The target here was a BspC domain-containing protein from Hyphomicrobiales, and the sequence used may be a single domain of it.

Target sequence: MKSMRLLMITAIALASVSGPSRAEAPPRKSADYKGNYRTLVKDQHASPQIADCIATGHDLVKKSRAFDRLGFTDSDVKGTKVKRQTGTFSPADRSVVSTIVSVPGQARMRSGSVDWTDITLRCGFRKDSLRAIEIKPKAR

The binder was a nanobody of 115 residues, numbered sequentially along the chain as shown rather than by an antibody scheme.

Starting binder sequence: QVQLVESGGGLVQAGGSLRLSCAASGFTVSTYNIYWYRQAPGKEREWVAAILAIFGGAEYADSVKGRFTISRDNAKNTVYLQMNSLKPEDTAVYYCYVRASGRYWGQGTQVTVSA

The predicted pose of the binder on its target:
């Protein structure tokens, strides 16, 4: 198949990279990670991957330029979507993952006009290993 | 059926205190994030405080930190904003807000702080 340029037709849309959303390698786990993970599993009955995603998201947000806090509800945990299909994490992060966990939530914007906005926390796993994570603002 | 009703506003002298209530129906306050916002005349609405469901913390805007306390009473399905050491700059309409199946605002309660 000589259709490498086939995907170029669609993938070259390049418009895929436009928001403040940026996928990153997972941050080093903080001292809070273990407690947060345990709480999610025990109190919210989150699966290991969902708990890992949310607990890692709380570490990620500490380094975010746009946000300084995440907020999740019980219904956000229950409404988490898990897609088990091998593919790339995003147009901007071509990491190959086998599972994408998408958690709805809210994030507090950093200083200045401090406010809360809707986001999706996306986590890409390769098997059981978290490979990519992003805090994606929800379109209006 | 989600509804939020604020109460407890009024006129108070600087340095005084008020306690605002946000009575909720159509959802359980303990499982959602509940927010207080305020809007002074001619100004943009600004976030004041939040009480979070998961990892249960209270969060505050810098301008009210140390003076305001958000809490909830699950039996009454109500969220409170205790406002101490009030300043004229705190004069505004105060709103509670929830994101549930949609985005819901109360009608607001007026707080006026006189010098």
């Amino acid at each position: 198949m000589k259709s490498m340029r086939l995907l170029m037709i669609t993938a070259i849309a390049l418009a895929s990279v436009s928001g403040p959303s940026r996928a990153e390698a997972p941050p080093r786990k903080s001292a809070d990670y273990k407690g947060n993970y345990r709480t999610l599993v025990k109190d919210q009955h989150a699966s290991p991957q969902i708990a890992d995603c949310i607990a890692t998201g709380h570490d990620l947000v500490k380094k975010s330029r746009a946000f300084d806090r995440l907020g999740f509800t019980d219904s956000d945990v229950k409404g988490t979507k898990v897609k088990r299909q091998t593919g790339t994490f995003s147009p901007a992060d071509r990491s190959v993952v086998s599972t994408i966990v998408s958690v709805p939530g809210q994030a507090r914007m950093r200083s200045g006009s401090v406010d809360w906005t809707d986001i999706t926390l996306r986590c890409g796993f390769r098997k059981d290993s978290l490979r990519a994570i992003e805090i994606k603002p929800k379109a209006r | 059926q989600v509804q939020l009703v604020e109460s407890g506003g009024g006129l108070v002298q600087a340095g005084g205190s008020l306690r605002l209530s946000c009575a909720a129906s159509g959802f359980t306050v303990s499982t959602y994030n509940i927010y207080w916002y305020r809007q002074a005349p001619g100004k943009e609405r600004e976030w004041v405080a939040a009480i979070l469901a998961i990892f249960g913390g209270a969060e505050y805007a810098d301008s009210v930190k140390g003076r305001f306390t958000i809490s909830r009473d699950n039996a009454k399905n109500t969220v409170y904003l205790q406002m101490n050491s009030l300043k004229p700059e705190d004069t505004a309409v105060y709103y509670c807000y929830v994101r549930a199946s949609g985005r819901y605002w109360g009608q607001g309660t007026q707080v006026t702080v006189s010098a």

Every structure and every outcome below came from a prediction model; nothing was measured at the bench, and whether any of these designs really binds is unknown.

In the starting pose, the binder's CDR2 did much of the work. Its Leu52 and Ala50 lay against the target's Trp116, Ile54 sat over Gln44, Phe72 and Thr73, and Phe55 reached the helical residues Asn36, Thr39, Leu40 and His58. Binder Glu59 formed salt bridges with target Arg69 and Arg108. From CDR3, Arg99 paired with Asp76 and Asp118, and Arg103 with Asp118. Tyr35 in CDR1 and the framework residues Tyr37 and Trp47 completed the contact. This design was the first parent; a variant took over that role only if it ranked better.

The first mutation was L52Y, in CDR2. Leu52 had rested against target Trp116. The variant ranked far worse, and the parent stayed. The model found no dependable placement for the complex, so there were no new contacts to read. Tyrosine's greater bulk was probably hard to fit where leucine had been.

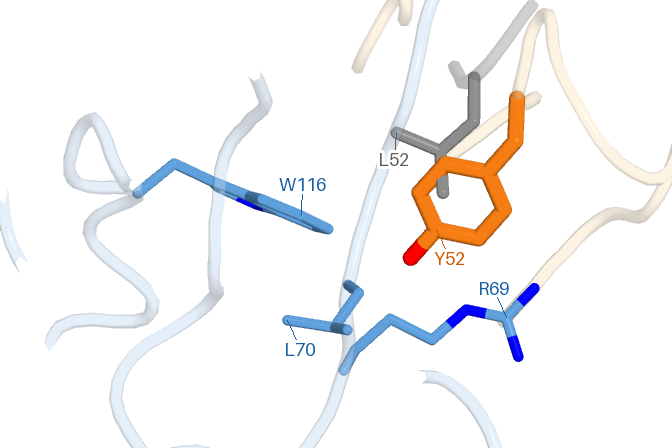
Close-up of L52Y, with the old side chain in gray, the new one in orange and the target's Arg69, Leu70 and Trp116 in blue. In every panel, a dashed line is a polar contact in that particular model; a bond that most other predictions lack is treated as absent in the text.

Next came A53G, also in CDR2, where Ala53 only grazed target Phe72 and Thr73. The predicted binding was far weaker, and the parent was kept. Again no trustworthy pose emerged. Such slight contacts don't explain so large a loss; extra looseness in the loop from glycine is one possibility.

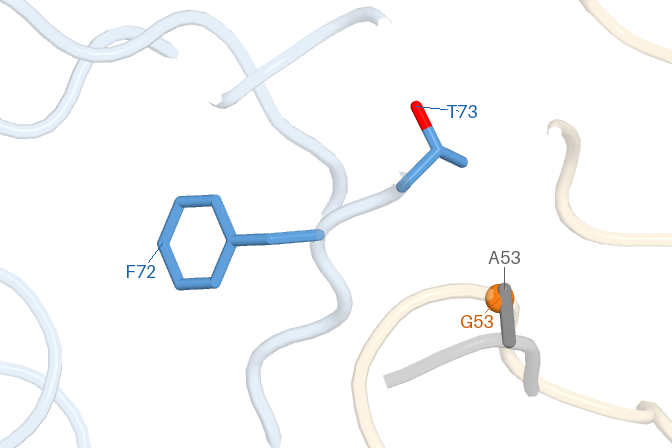
Close-up of A53G, with the target's Phe72 and Thr73.

The mutation Y35F removed a single hydroxyl in CDR1. Tyr35 had hydrogen-bonded to target Gln106 and lain against Trp116. This variant ranked better and became the new parent. Phe35 still touched both Gln106 and Trp116, while the binder's Asn33 now made a hydrogen bond to Gln106. The likely reason is that the ring suited this largely aromatic contact without its hydroxyl, with Asn33 meeting the glutamine's polar needs.

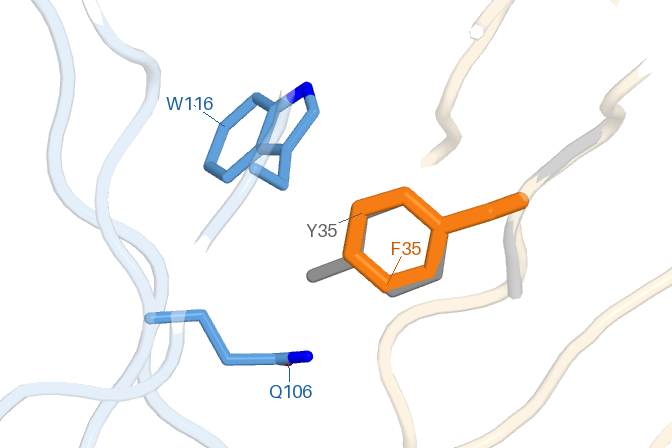
Close-up of Y35F, with the target's Gln106 and Trp116.

A50P changed a small CDR2 residue that lightly touched target Trp116. The modelled interface deteriorated badly, and the parent held its place. No reliable pose was returned. Proline is rigid and lacks a backbone N-H, so it may have disturbed the local shape of the binder.

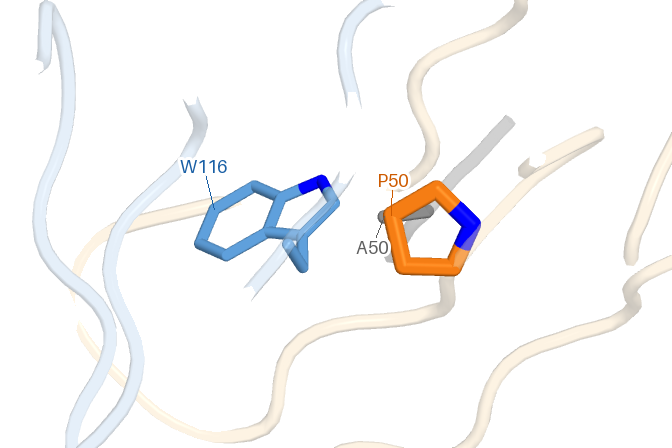
Close-up of A50P, with the target's Trp116.

L52I returned to the position where Leu52 now contacted target Arg69 and Trp116. Despite the similar size and greasiness of the two side chains, the variant ranked far worse and was set aside. Ile52 kept Trp116 and met Gly71 but lost Arg69, and the binder's Trp47 lost its contact with Val114. Isoleucine's different branching probably fitted this surface less well.

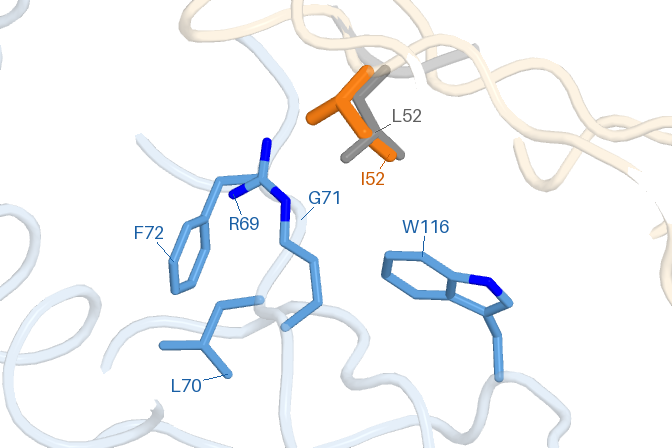
Close-up of L52I, with the target's Arg69, Leu70, Gly71, Phe72 and Trp116.

L52P was tried at the same residue, with the same starting contacts to Arg69 and Trp116. It too was predicted to bind far more weakly, leaving the parent unchanged. The model could not settle the complex into a credible arrangement. Proline offers less side chain than leucine and a stiffer backbone, either of which could have hurt.

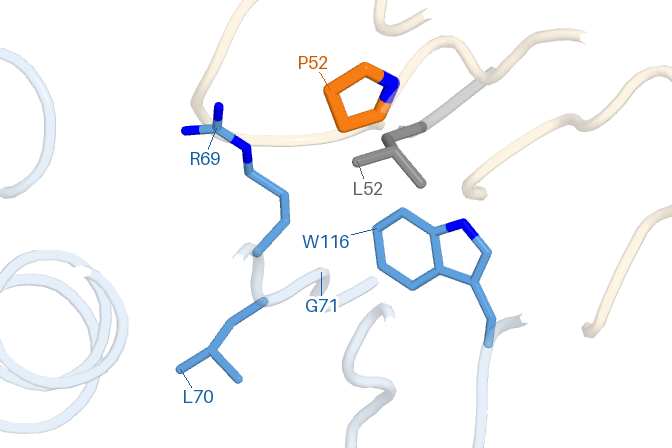
Close-up of L52P, with the target's Arg69, Leu70, Gly71 and Trp116.

R99K kept a positive charge in CDR3. Arg99 had formed salt bridges with target Asp76 and Asp118 and touched Gln106. The variant ranked worse, and the parent remained. Lys99 contacted only Asp118, with neither salt bridge modelled. Charge alone was apparently not enough; arginine's larger, flatter charged group probably served this acidic patch better.

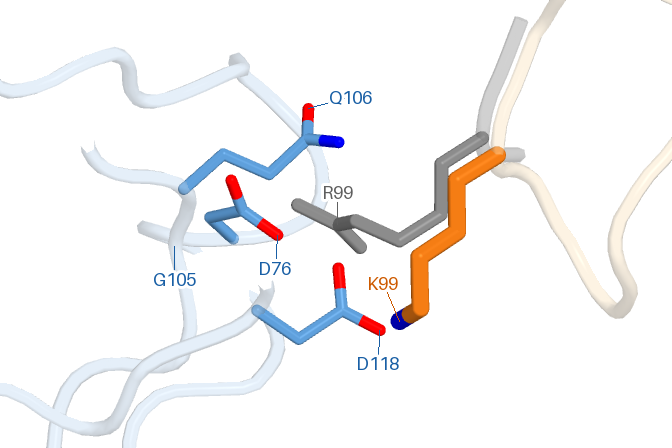
Close-up of R99K, with the target's Asp76, Gly105, Gln106 and Asp118.

F55N placed a small polar side chain at the CDR2 position that had covered target Asn36, Thr39, Leu40 and His58. Predicted binding was far weaker, so the parent was retained. Asn55 made only faint contact with Asn36, Thr39 and His58, and the binder's Leu52 let go of Arg69. The loss of nonpolar bulk is the likely cause.

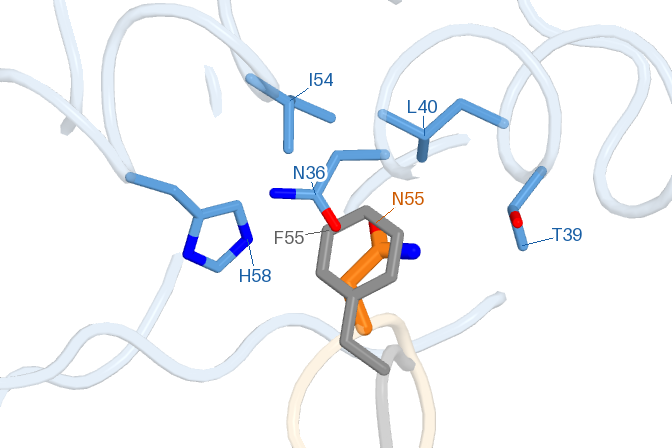
Close-up of F55N, with the target's Asn36, Thr39, Leu40, Ile54 and His58.

Y32T shortened a CDR1 side chain that had brushed target Thr73 and Ser75. The variant ranked about level with the parent, which was not replaced. Thr32 still skimmed Thr73, Thr31 gained a backbone-to-backbone hydrogen bond with Asp74, and Asn33 now touched Thr73. Tyr32 had contributed little contact, so there was probably little to lose.

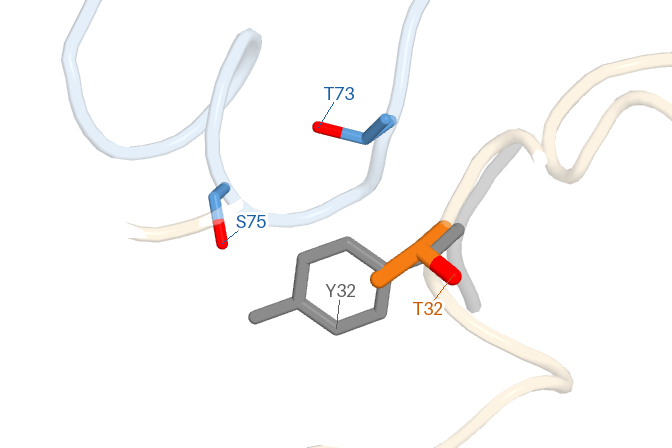
Close-up of Y32T, with the target's Thr73 and Ser75.

F55D put a negative charge where Phe55 had met Asn36, Thr39, Leu40 and His58. The variant ranked far worse and was not carried forward. Asp55 made just a marginal contact with target Arg69, and the helical contacts were gone. An opposite charge nearby evidently did not repay the lost nonpolar surface.

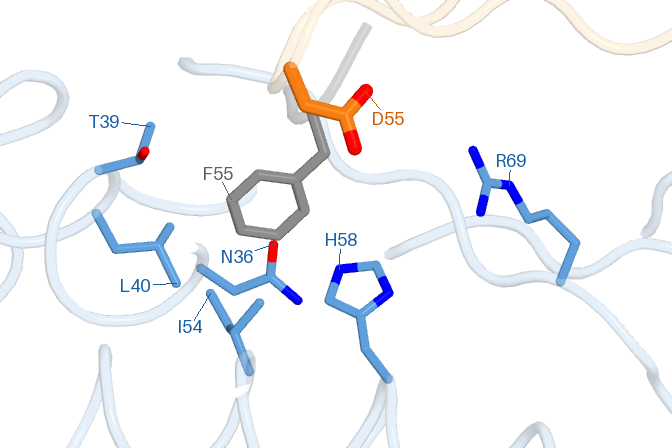
Close-up of F55D, with the target's Asn36, Thr39, Leu40, Ile54, His58 and Arg69.

T31I altered a CDR1 residue that had sat against target Asp74. The modelled interface was much poorer, and the parent stood. Ile31 had only weak contact with Thr73 and Asp74, although the binder's Ala53 picked up Thr73. A bulkier, wholly nonpolar side chain was probably a poor neighbour for an aspartate.

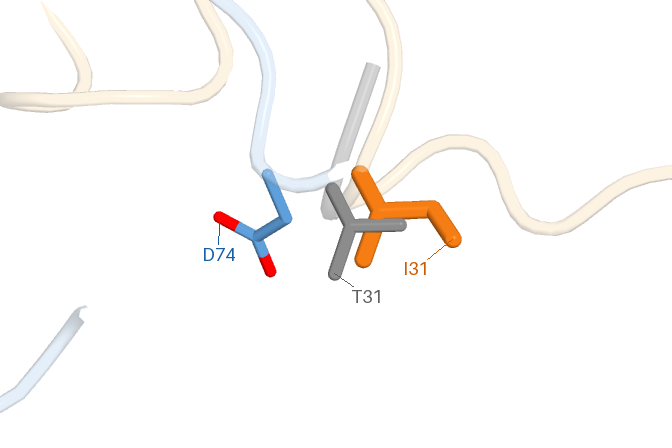
Close-up of T31I, with the target's Asp74.

A50I enlarged the CDR2 side chain that lightly met target Trp116. It ranked worse, and the parent was kept. Ile50 did make fuller contact with Trp116, but Leu52 lost Arg69 and Glu59 lost its contact with Trp116. The added bulk probably pushed neighbouring contacts out of place.

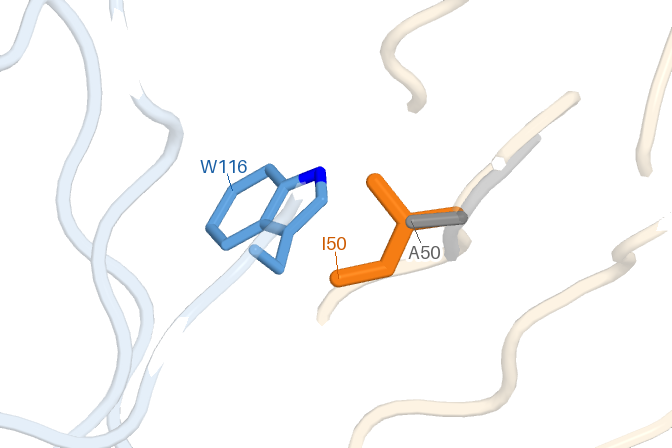
Close-up of A50I, with the target's Trp116.

A100G trimmed a CDR3 residue that had no lasting contact with the target. This variant was predicted to bind more tightly and became the parent. Gly100 came close to Thr73 and Ser75, and the backbone of Ser101 hydrogen-bonded to Ser75. Asn33 and Ala53 gained contact with Thr73, while Thr31 lost Asp74. Glycine's small size and flexibility may have let CDR3 settle nearer the target.

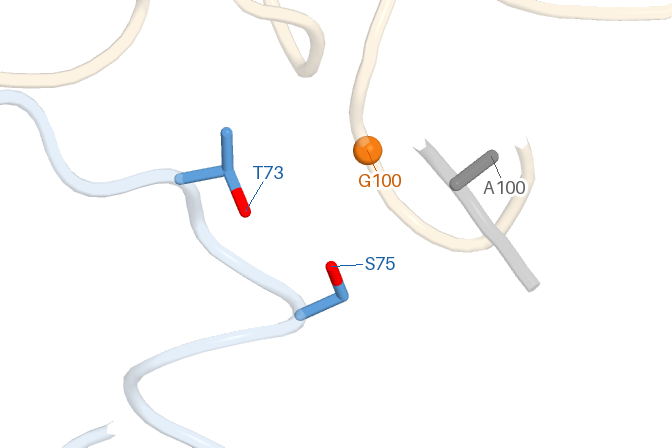
Close-up of A100G, with the target's Thr73 and Ser75.

F55L returned to the CDR2 residue covering Asn36, Thr39, Leu40 and His58, swapping an aromatic side chain for a smaller nonpolar one. The variant ranked better and became the parent. Leu55 kept all four contacts, and its backbone hydrogen-bonded to Gln44 and Arg69. Ala53's backbone also bonded to Gln44, and Thr31 regained Asp74, though Ala53 lost Thr73. Leucine probably kept the greasy contact while fitting more easily.

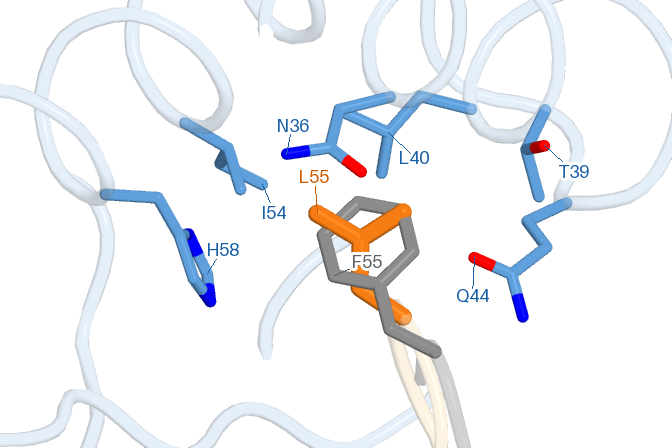
Close-up of F55L, with the target's Asn36, Thr39, Leu40, Gln44, Ile54 and His58.

T31Y replaced the threonine that now both touched target Asp74 and shared a backbone-to-backbone hydrogen bond with it. Predicted binding was weaker, and the parent stayed. Tyr31 preserved both interactions and Arg99 gained a salt bridge with Asp118, but Gly100 and Ser101 lost their backbone hydrogen bonds to Ser75, and Leu52 lost Gly71. As with isoleucine, the larger side chain was probably awkward here.

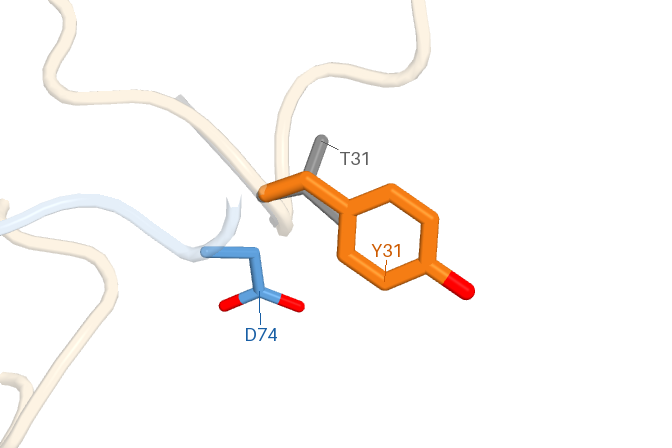
Close-up of T31Y, with the target's Asp74.

Y32V tested another small side chain at the CDR1 position that just reached target Thr73. The result was essentially unchanged, and the parent was not replaced. Val32 made the same slight contact, while Ile54 lost Asp74 and Gly100 lost its backbone hydrogen bond to Ser75. This side chain again seemed to matter little.

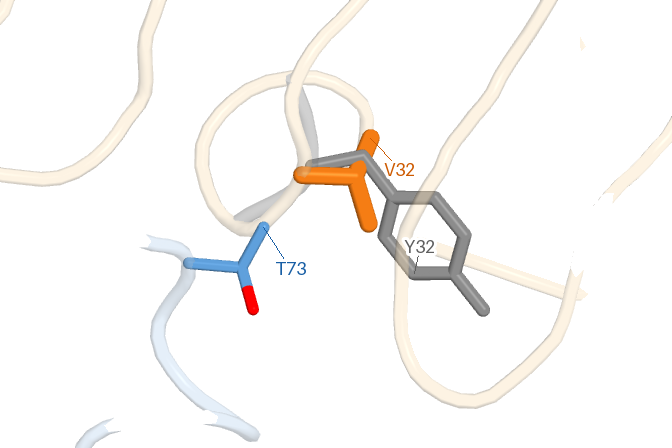
Close-up of Y32V, with the target's Thr73.

The best design was therefore the parent carrying Y35F, A100G and F55L. It ranked far better than the starting nanobody, and the model was confident in its interface.

Final binder sequence: QVQLVESGGGLVQAGGSLRLSCAASGFTVSTYNIFWYRQAPGKEREWVAAILAILGGAEYADSVKGRFTISRDNAKNTVYLQMNSLKPEDTAVYYCYVRGSGRYWGQGTQVTVSA

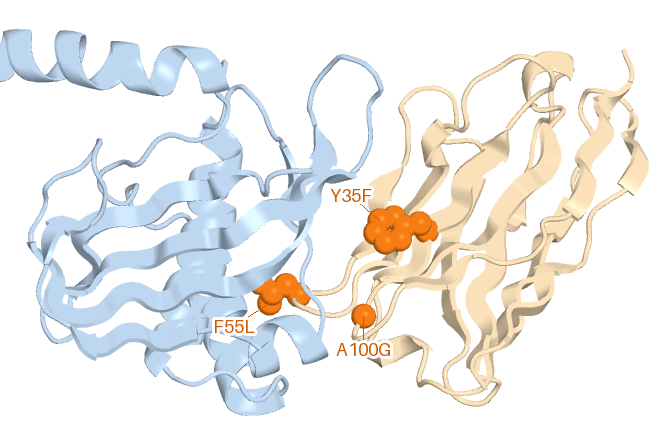
The whole final complex, with the target in pale blue, the binder in pale orange and the side chains that differ from the start as orange spheres.

Taken together, the predictions favoured a nonpolar CDR2 surface edged with charge. Position 55 wanted a greasy side chain against the target's helices: leucine ranked above phenylalanine, and asparagine and aspartate fell far behind. Position 52 wanted leucine specifically, since tyrosine, isoleucine and proline all failed badly in the model. Alanine was the best residue tried at position 50, beside Trp116, and at position 53, where glycine was costly for reasons the contacts left unclear.

Position 35 favoured an aromatic ring without a hydroxyl, beside Trp116 and Gln106. Threonine suited position 31 better than either larger replacement, while position 32 tolerated small side chains with little change. In CDR3, arginine outranked lysine at position 99, facing the target's aspartates, and glycine was preferred at 100. Glu59, opposite Arg69 and Arg108, and Arg103, opposite Asp118, looked worth keeping for their charge, but that rested on modelled contacts alone, as neither was varied. The changes to avoid were polar or acidic residues at 55, proline at 50 or 52, and added bulk at 31 or 50.